An arginine projecting from a helix of the target, a MerR family transcriptional regulator from Actinomycetes, lay at the center of the site, within reach of both chains of an antibody Fv. Nothing was measured in a laboratory: all structures and outcomes were computed predictions.

Target sequence: MLVGELAVRTGASVRALRYYEGKGLLRPGRTPSGYRVFAESDVRAVEHVRTLLAAGLGTELIAEILSCMSGESLLLADCRERLAAERRRMTADIDRISTARDLLDGLLTRG

Starting Fv: VH: QVQLVQSGAEVKKPGASVKVSCKAFGYTFTEYDLHWVRQAPGQGLEWVGWILPELGITNYAQKFQGRVTMTRDTSISTAYMELSRLRSDDTAVYYCARDGISTDAFDIWGQGTMVTVSS VL: DIQMTQSPSSVSASVGDRVTIACRASESVIDELNWYQQRPGKAPQLLIYAASSLQSGVPSRFSGSGSGTDFTLTINSLQPEDFATYYCQQDYPDPLTFGGGTKLEIK

This is the structural model for those sequences.
Amino acid sequence: MLVGELAVRTGASVRALRYYEGKGLLRPGRTPSGYRVFAESDVRAVEHVRTLLAAGLGTELIAEILSCMSGESLLLADCRERLAAERRRMTADIDRISTARDLLDGLLTRG
Amino acid sequence: QVQLVQSGAEVKKPGASVKVSCKAFGYTFTEYDLHWVRQAPGQGLEWVGWILPELGITNYAQKFQGRVTMTRDTSISTAYMELSRLRSDDTAVYYCARDGISTDAFDIWGQGTMVTVSS
Amino acid sequence: DIQMTQSPSSVSASVGDRVTIACRASESVIDELNWYQQRPGKAPQLLIYAASSLQSGVPSRFSGSGSGTDFTLTINSLQPEDFATYYCQQDYPDPLTFGGGTKLEIK
């Protein structure tokens, strides 16, 4: 599929998709005339990239995570350790946000 | 009516900073990419950079890297461009422009903000 | 960076004339080429996107053609409101770059 179809299917803009490619998060093929060609698997990859970006992750870390996701036989200790480290960071963020939410809950029930 | 409304003209001295705002009306601000383009008096158009408003991701032309910061506040549908360490050759009209999803082109432009840098 | 070269830099014409403006990219941009019109004291307005696609609300007397490195904007049967400056622009890769502009003046 060309980039326009990928944009429609994922809800990402064409510029966002080109940005992801430039950061190594997508690796499309090319037609003989130079158009980018994306596979069906790229729809899921874009969904993963957008989800991780929305969670506040940088593109370099996202590239590492996607690299770990790309094969069922990726049982590398380094890959597991990197994923676990990021999960610990996300857990800490959830705890911080939960504390802020509890403060708001307290303020909203004061009346 | 879809439109982009920019902040008013600014006069600055060399070395100062300027922050121009661009407020979106009539469309979902986070669904479209936003660009900044400038035009020096009597000159052509020059691209400064873009921002993806949903995520706050930016990309700047190399000549502005390190001097420009593009931000947004999605709660008020407003984008900002801040240019620091101003020089006289930064005197220009600064436009914000929406990148159309299907056109991949600037289909809506703000009215422009004149920034004058003089001693 | 891709350099966009427009020619001519200015052209004088009369109402009813046909005018052709050229735009050349230093590298192939395929069909990722847009045209804008800028009237004096106004912001630019989109005319043509993807080399040849007419933006909604733009009169059919405007047309774009070309691909790769060589592009043309054609205005058939000039109207008084068409006297403006025209810019081509490549929309990929970053940095986005504009042609130097072509000023269309009344003869």

That arginine, target R15, shared its helix with V14, R18 and Y19. The heavy chain also reached target R50, L53 and A54, while the light chain met the target strand from G34 to R36. Binder residues are labeled heavy or light and numbered sequentially along each chain. Each trial made swaps in the template, the best design up to that point.

## Trial 1

Light I30L/L96E changed a CDR-L1 isoleucine lying against target G34 and Y35 and a CDR-L3 leucine touching target R15. Introduced into the template, the pair produced no net change in predicted binding and was not kept. Light L30 preserved its contacts, and light E96 formed a salt bridge with target R15. Losses nearby, including the bridge from light D91 to target R18, may have offset it.

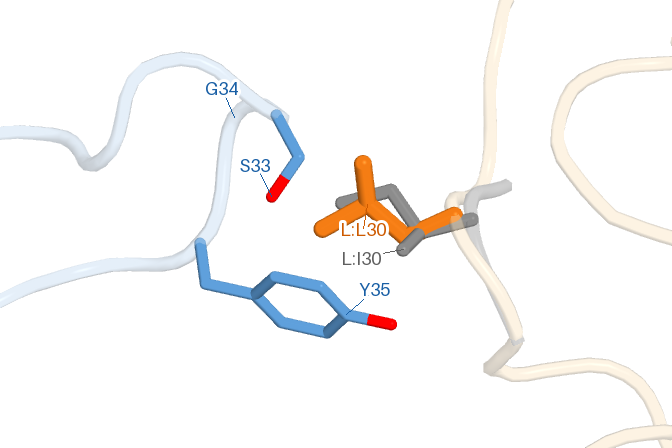
Light I30L beside target G34 and Y35, with the old side chain gray, the new one orange and target residues blue. Only one of the repeated predictions is pictured each time, with dashes for its possible hydrogen bonds; the text counts only contacts that most of the models share.

## Trial 2

Heavy L55G/D104E accompanied light I30M at the target strand. Heavy L55 had covered target L53 and A54, while heavy D104 touched target V14 and paired with R15 and R18. For predicted binding, the swaps were inconsequential, and the template stood. Heavy G55 and light M30 made no stable contact, and heavy E104 lost the bridge to target R15, suggesting that these contacts were dispensable here.

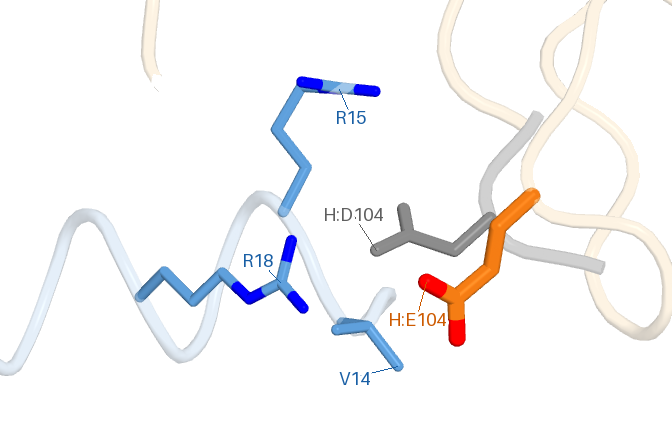
Heavy D104E with target V14, R15 and R18.

## Trial 3

Light D31N/Y92Q replaced an aspartate hydrogen-bonded to target Y35 and a tyrosine resting on target R18 and R36. In terms of modeled binding, this was neither a gain nor a loss, and the template was retained. Light N31 kept the hydrogen bond, which apparently needed no charge. Light Q92 only grazed the target, but a new bridge from light D91 to target R15 may have compensated.

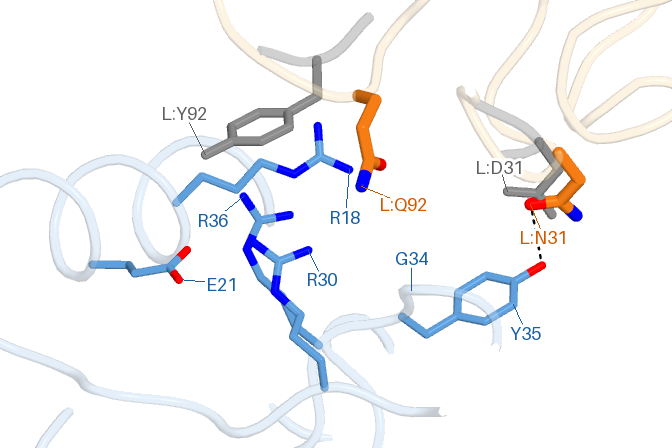
Light D31N/Y92Q near target R18, Y35 and R36.

## Trial 4

Heavy D33W and light D31S replaced aspartates hydrogen-bonded to target S13 and Y35, respectively. The combination was unfavorable for predicted binding and was discarded. The complex could not be modeled reliably. Tryptophan may have been too bulky for this polar spot in CDR-H1, although neither swap was tested alone.

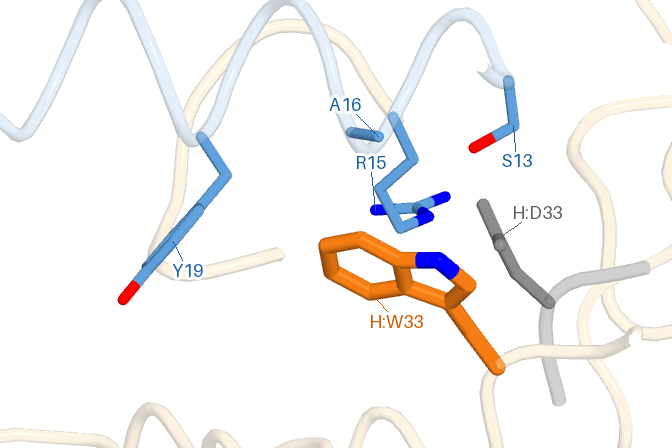
Heavy D33W with target S13, R15, A16 and Y19.

## Trial 5

Heavy L52I altered a CDR-H2 contact with target A16, and light Y92W enlarged the ring against target R18 and R36. With both swaps, the predicted complex stayed as strong as before, and neither was adopted. Heavy I52 added contact with target R15, while light W92 kept its packing without the hydrogen bond to target R36. Heavy H35 and D104 lost their polar links to target R15, perhaps canceling any benefit.

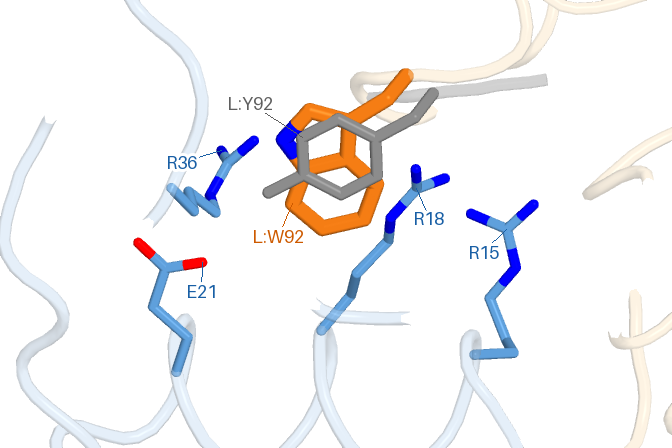
Light Y92W near target R18, E21 and R36.

## Trial 6

Heavy W50G removed the ring against target Y19, and light Y92D replaced the one against target R18 and R36. Placed in the template, they produced a loss in predicted binding and were dropped. No dependable binding geometry emerged. Glycine may have left a cavity, but the aspartate's effect could not be separated.

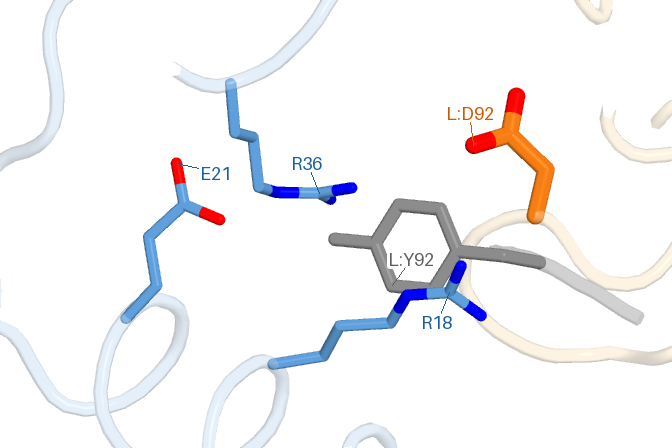
Light Y92D with target R18, E21 and R36.

## Trial 7

Heavy D104Y removed an acid paired with target R15 and R18, and light D31L removed a hydrogen-bond partner of target Y35. For computed binding, the pair was harmful, so the template stayed. The Fv's placement was uncertain. Both positions had tolerated conservative polar swaps, so added bulk or hydrophobicity was a plausible cause.

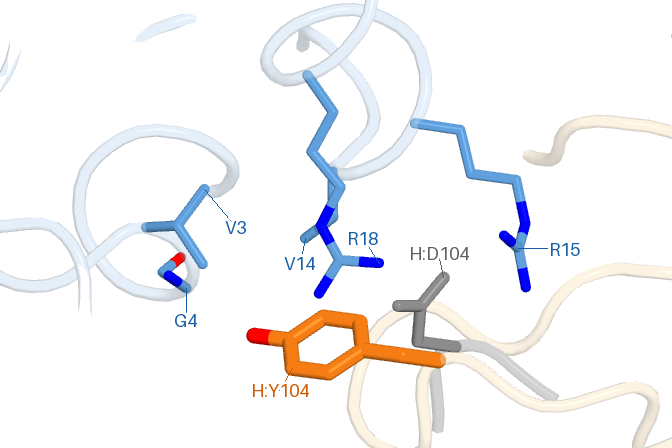
Heavy D104Y near target V14, R15 and R18.

## Trial 8

Heavy D33Y/I57V was combined with light D91S. Heavy D33 had bonded to target S13, heavy I57 had touched target Y19 and L53, and light D91 had held target R15 and R18. In predicted binding, the variant was a step backward from the template and was set aside. Its contacts could not be assigned confidently. A large ring at heavy position 33 was again a suspect, as was the missing charge at light position 91.

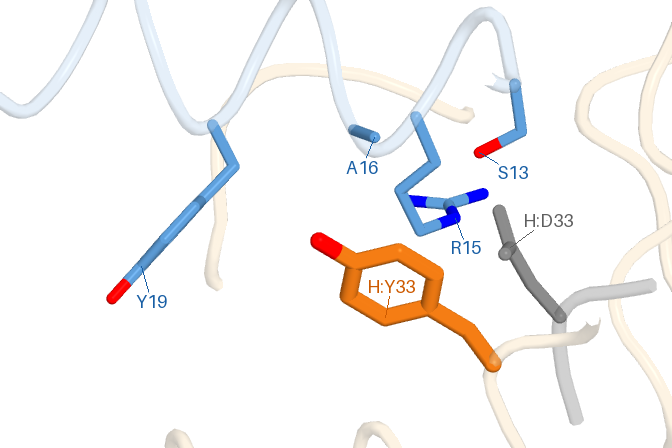
Heavy D33Y beside target S13, R15 and A16.

## Trial 9

Heavy I101F/D104N changed two CDR-H3 residues: an isoleucine that only brushed target V14 and the aspartate bridging target R15 and R18. The pair was favorable for predicted binding and entered the template. Heavy F101 spread across target A7, G11, A12 and S13, while heavy N104 touched target V14 without either salt bridge. Small residues leave backbone exposed for a flat ring to cover, which probably helped, though the swaps were not separated.

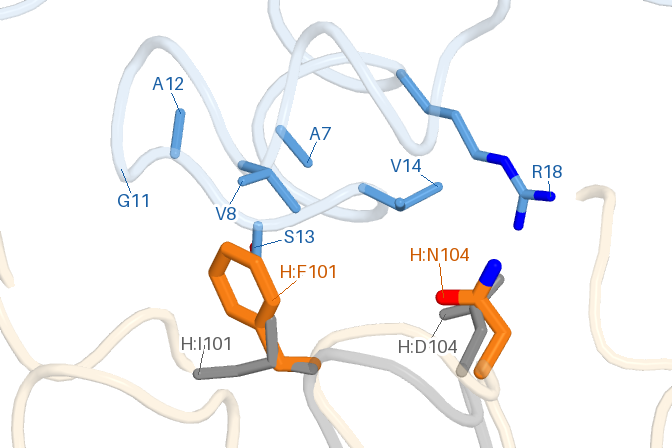
Heavy I101F/D104N with target A7, G11 to V14, and R18.

## Trial 10

Heavy W50Y/I57W came with light L96Q. Heavy W50 had lain against target R15 and Y19, heavy I57 against target Y19 and L53, and light L96 marginally against target R15. Owing to these swaps, the predicted complex weakened greatly, and they were rejected. No trustworthy arrangement remained to inspect. Resizing both residues around target Y19 may have spoiled a close fit.

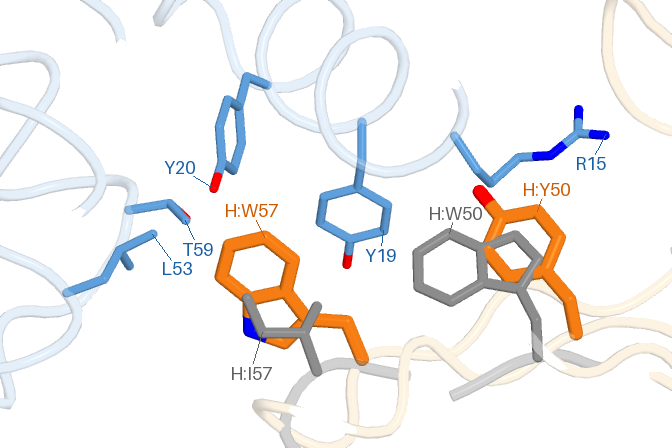
Heavy W50Y/I57W around target R15, Y19 and L53.

## Trial 11

Heavy D33G/D99I and light L96I altered three neighbors of target R15. Heavy D33 had touched it while bonding to target S13, heavy D99 had formed a salt bridge with it, and light L96 had skimmed it. Introduced into the template, the set produced a large loss in predicted binding and was not kept. The modeled placement was unreliable, but removing two acids plausibly left the arginine's charge poorly compensated.

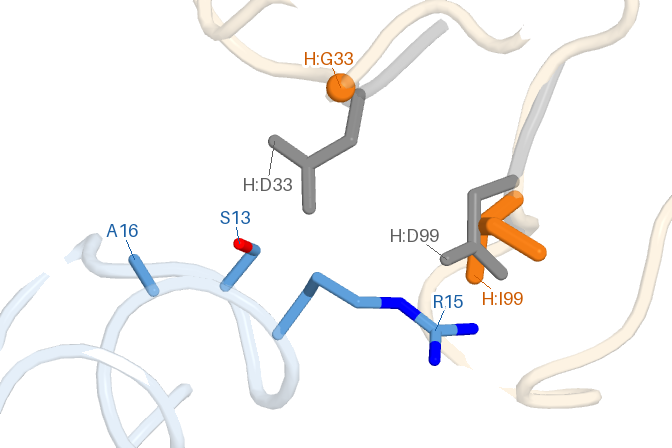
Heavy D33G/D99I, laid onto the template's pose, with target S13, R15 and A16.

## Trial 12

Heavy D99E/N104A was joined by light Y92E. The outgoing residues had, respectively, paired with target R15, touched target V14, and rested on target R18 and R36. For predicted binding, the set was highly beneficial, and all three swaps were carried forward.

Heavy E99 kept the bridge to target R15 and also packed along it, while heavy A104 made only glancing contact. Light E92 bridged target R18 and R36 despite the like charge of target E21 nearby, and light D94 gained a bridge to target R15. Glutamate's reach and charge probably suited this arginine cluster.

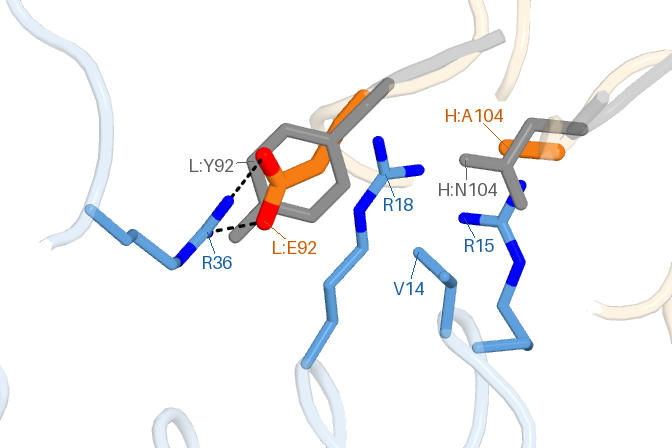
Light Y92E and heavy N104A with target V14, R15, R18 and R36.

## Trial 13

Heavy E99D and light I30L/E92Y reverted the two glutamates facing target R15, R18 and R36 and changed the isoleucine on the target strand. In expected binding, this was a long step backward, and the template held. Heavy D99 still bridged target R15 but no longer packed against it, and light Y92 could form no salt bridges. Because light L30 kept its contacts and heavy A104 remained, one or both glutamates likely explained the preceding gain.

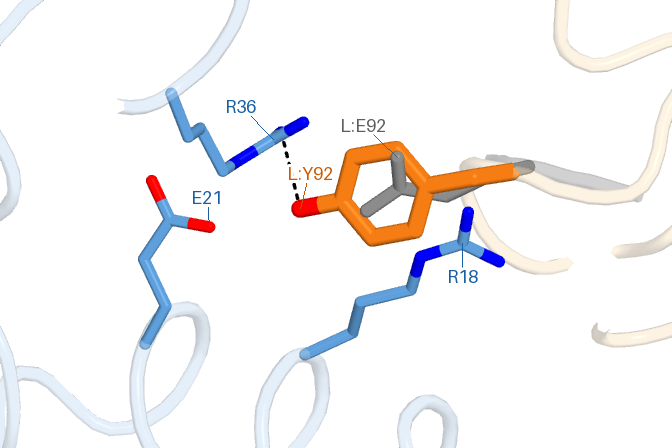
Light E92Y among target R18, E21 and R36.

## Trial 14

Heavy L55F/F101V changed the leucine on target L53 and A54 and the ring covering target A7 and G11 to S13. The pair was neutral for predicted binding and was not adopted. Heavy F55 added contact with target R50, whereas heavy V101 kept only a backbone hydrogen bond to target V14. Packing gained on one patch may have balanced packing lost on the other.

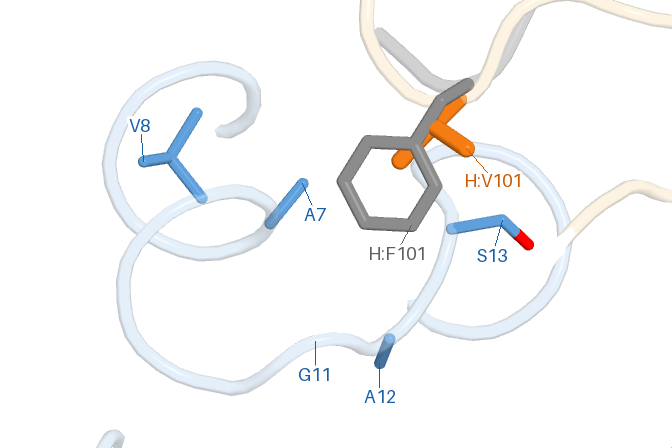
Heavy F101V beside target A7, G11, A12 and S13.

## Trial 15

Heavy E99Q and light E92L neutralized the acids paired with target R15, R18 and R36. Owing to the two swaps, the modeled complex weakened sharply, and the template was unchanged. The Fv could not be positioned with confidence. Since glutamine nearly matches glutamate in size, lost charge was a likely cause, although each position's share was unknown.

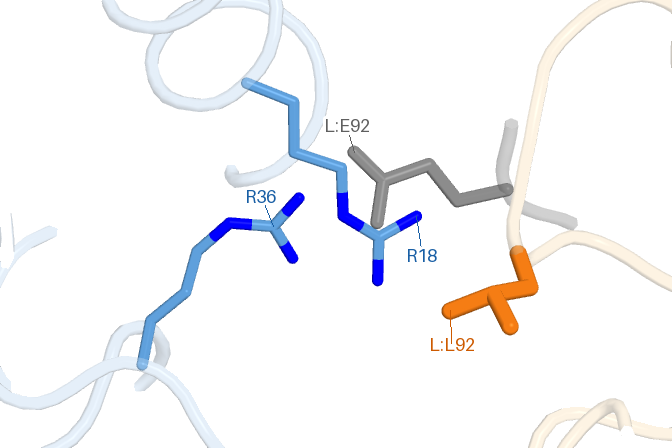
Light E92L with target R18 and R36.

## Trial 16

Heavy F101L replaced the ring over target A7 and G11 to S13, and light D31W replaced the aspartate bonded to target Y35. In the template, these swaps produced a loss in computed binding and were dropped. Heavy L101 had no lasting contact, and light W31 lay against target V3 and V14 instead of Y35. Light E32 also lost bridges to target R18 and R36, so both chains may have contributed.

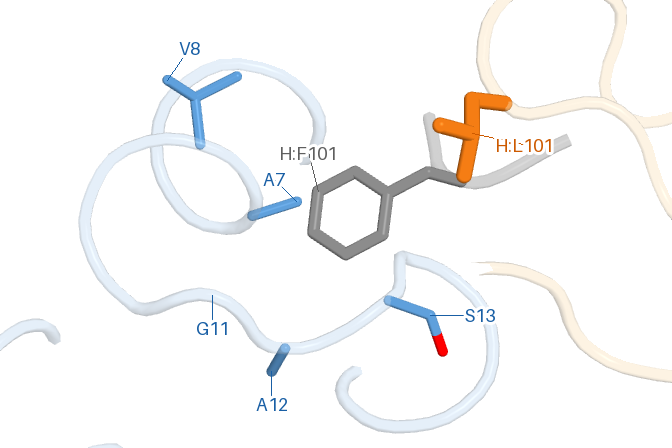
Heavy F101L near target A7, G11, A12 and S13.

## Trial 17

Heavy P53N/L55F changed a CDR-H2 proline with no persistent target contact and the leucine on target L53 and A54. For predicted binding, the pair was beneficial and joined the template. Heavy F55 again extended to target R50, heavy L52 gained contact with target Y19, and heavy I57 regained target L53. Heavy N53 made no stable contact itself, so any contribution was probably indirect, perhaps by letting the loop settle differently.

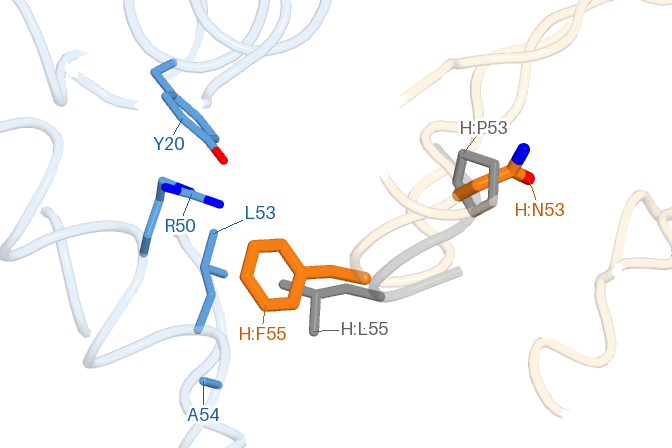
Heavy P53N/L55F with target Y20, R50, L53 and A54.

## Trial 18

Heavy D33S/H35E/E54Y replaced a hydrogen-bond partner of target S13, a histidine at the fringe of target R15 and a glutamate paired with target R50. In predicted binding, the variant was a step back from the template and was not retained. Heavy S33 touched target R15 and heavy E35 bridged it, but heavy Y54 scarcely reached target R50. Another acid at the central arginine apparently did not repay the two lost polar contacts.

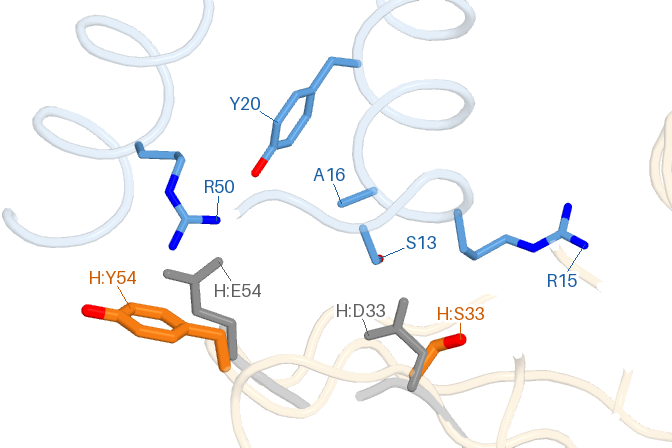
Heavy D33S/E54Y with target S13, R15 and R50.

## The resulting design

The best design overall came from trial 17 and was predicted to bind far better than the starting Fv. It carried heavy P53N/L55F/D99E/I101F/D104A and light Y92E.

Final Fv: VH: QVQLVQSGAEVKKPGASVKVSCKAFGYTFTEYDLHWVRQAPGQGLEWVGWILNEFGITNYAQKFQGRVTMTRDTSISTAYMELSRLRSDDTAVYYCAREGFSTAAFDIWGQGTMVTVSS VL: DIQMTQSPSSVSASVGDRVTIACRASESVIDELNWYQQRPGKAPQLLIYAASSLQSGVPSRFSGSGSGTDFTLTINSLQPEDFATYYCQQDEPDPLTFGGGTKLEIK

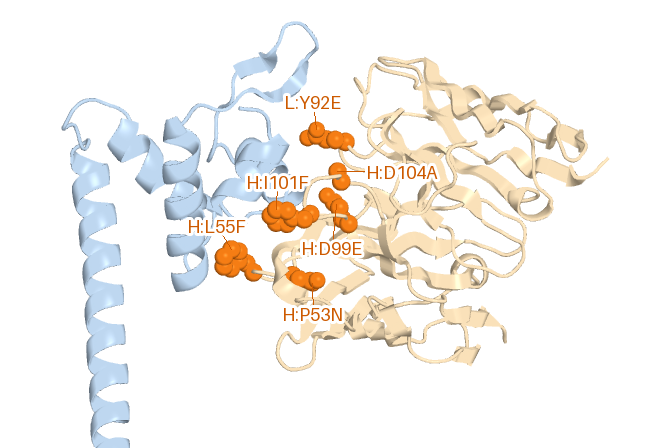
The whole final complex, with the target pale blue, the binder pale orange and side chains that differ from the start as orange spheres.

## What the predictions favored

Above all, the predictions favored well-placed acids around the target's arginines. Heavy E99 and light D94 met target R15, light E32 and D91 met target R18, and light E92 spanned target R18 and R36. The glutamates at heavy 99 and light 92 had the strongest support, as a pair. Placement seemed to matter more than total charge, since heavy 104 needed no acid and variants adding one at light 96 or heavy 35 brought no gain.

Around this core, the predictions favored aromatic and aliphatic packing: heavy F101 on the small residues near target G11, heavy W50, L52 and I57 around target Y19, and heavy F55, alongside heavy N53, on target R50, L53 and A54. Polar links from heavy D33 to target S13, heavy E54 to target R50 and light D31 to target Y35 completed the interface.

The changes to avoid, all inferred from combined swaps, were neutralizing heavy 99 and light 92, shrinking heavy W50 or enlarging heavy I57, and placing bulky hydrophobic side chains at heavy 33 or light 31.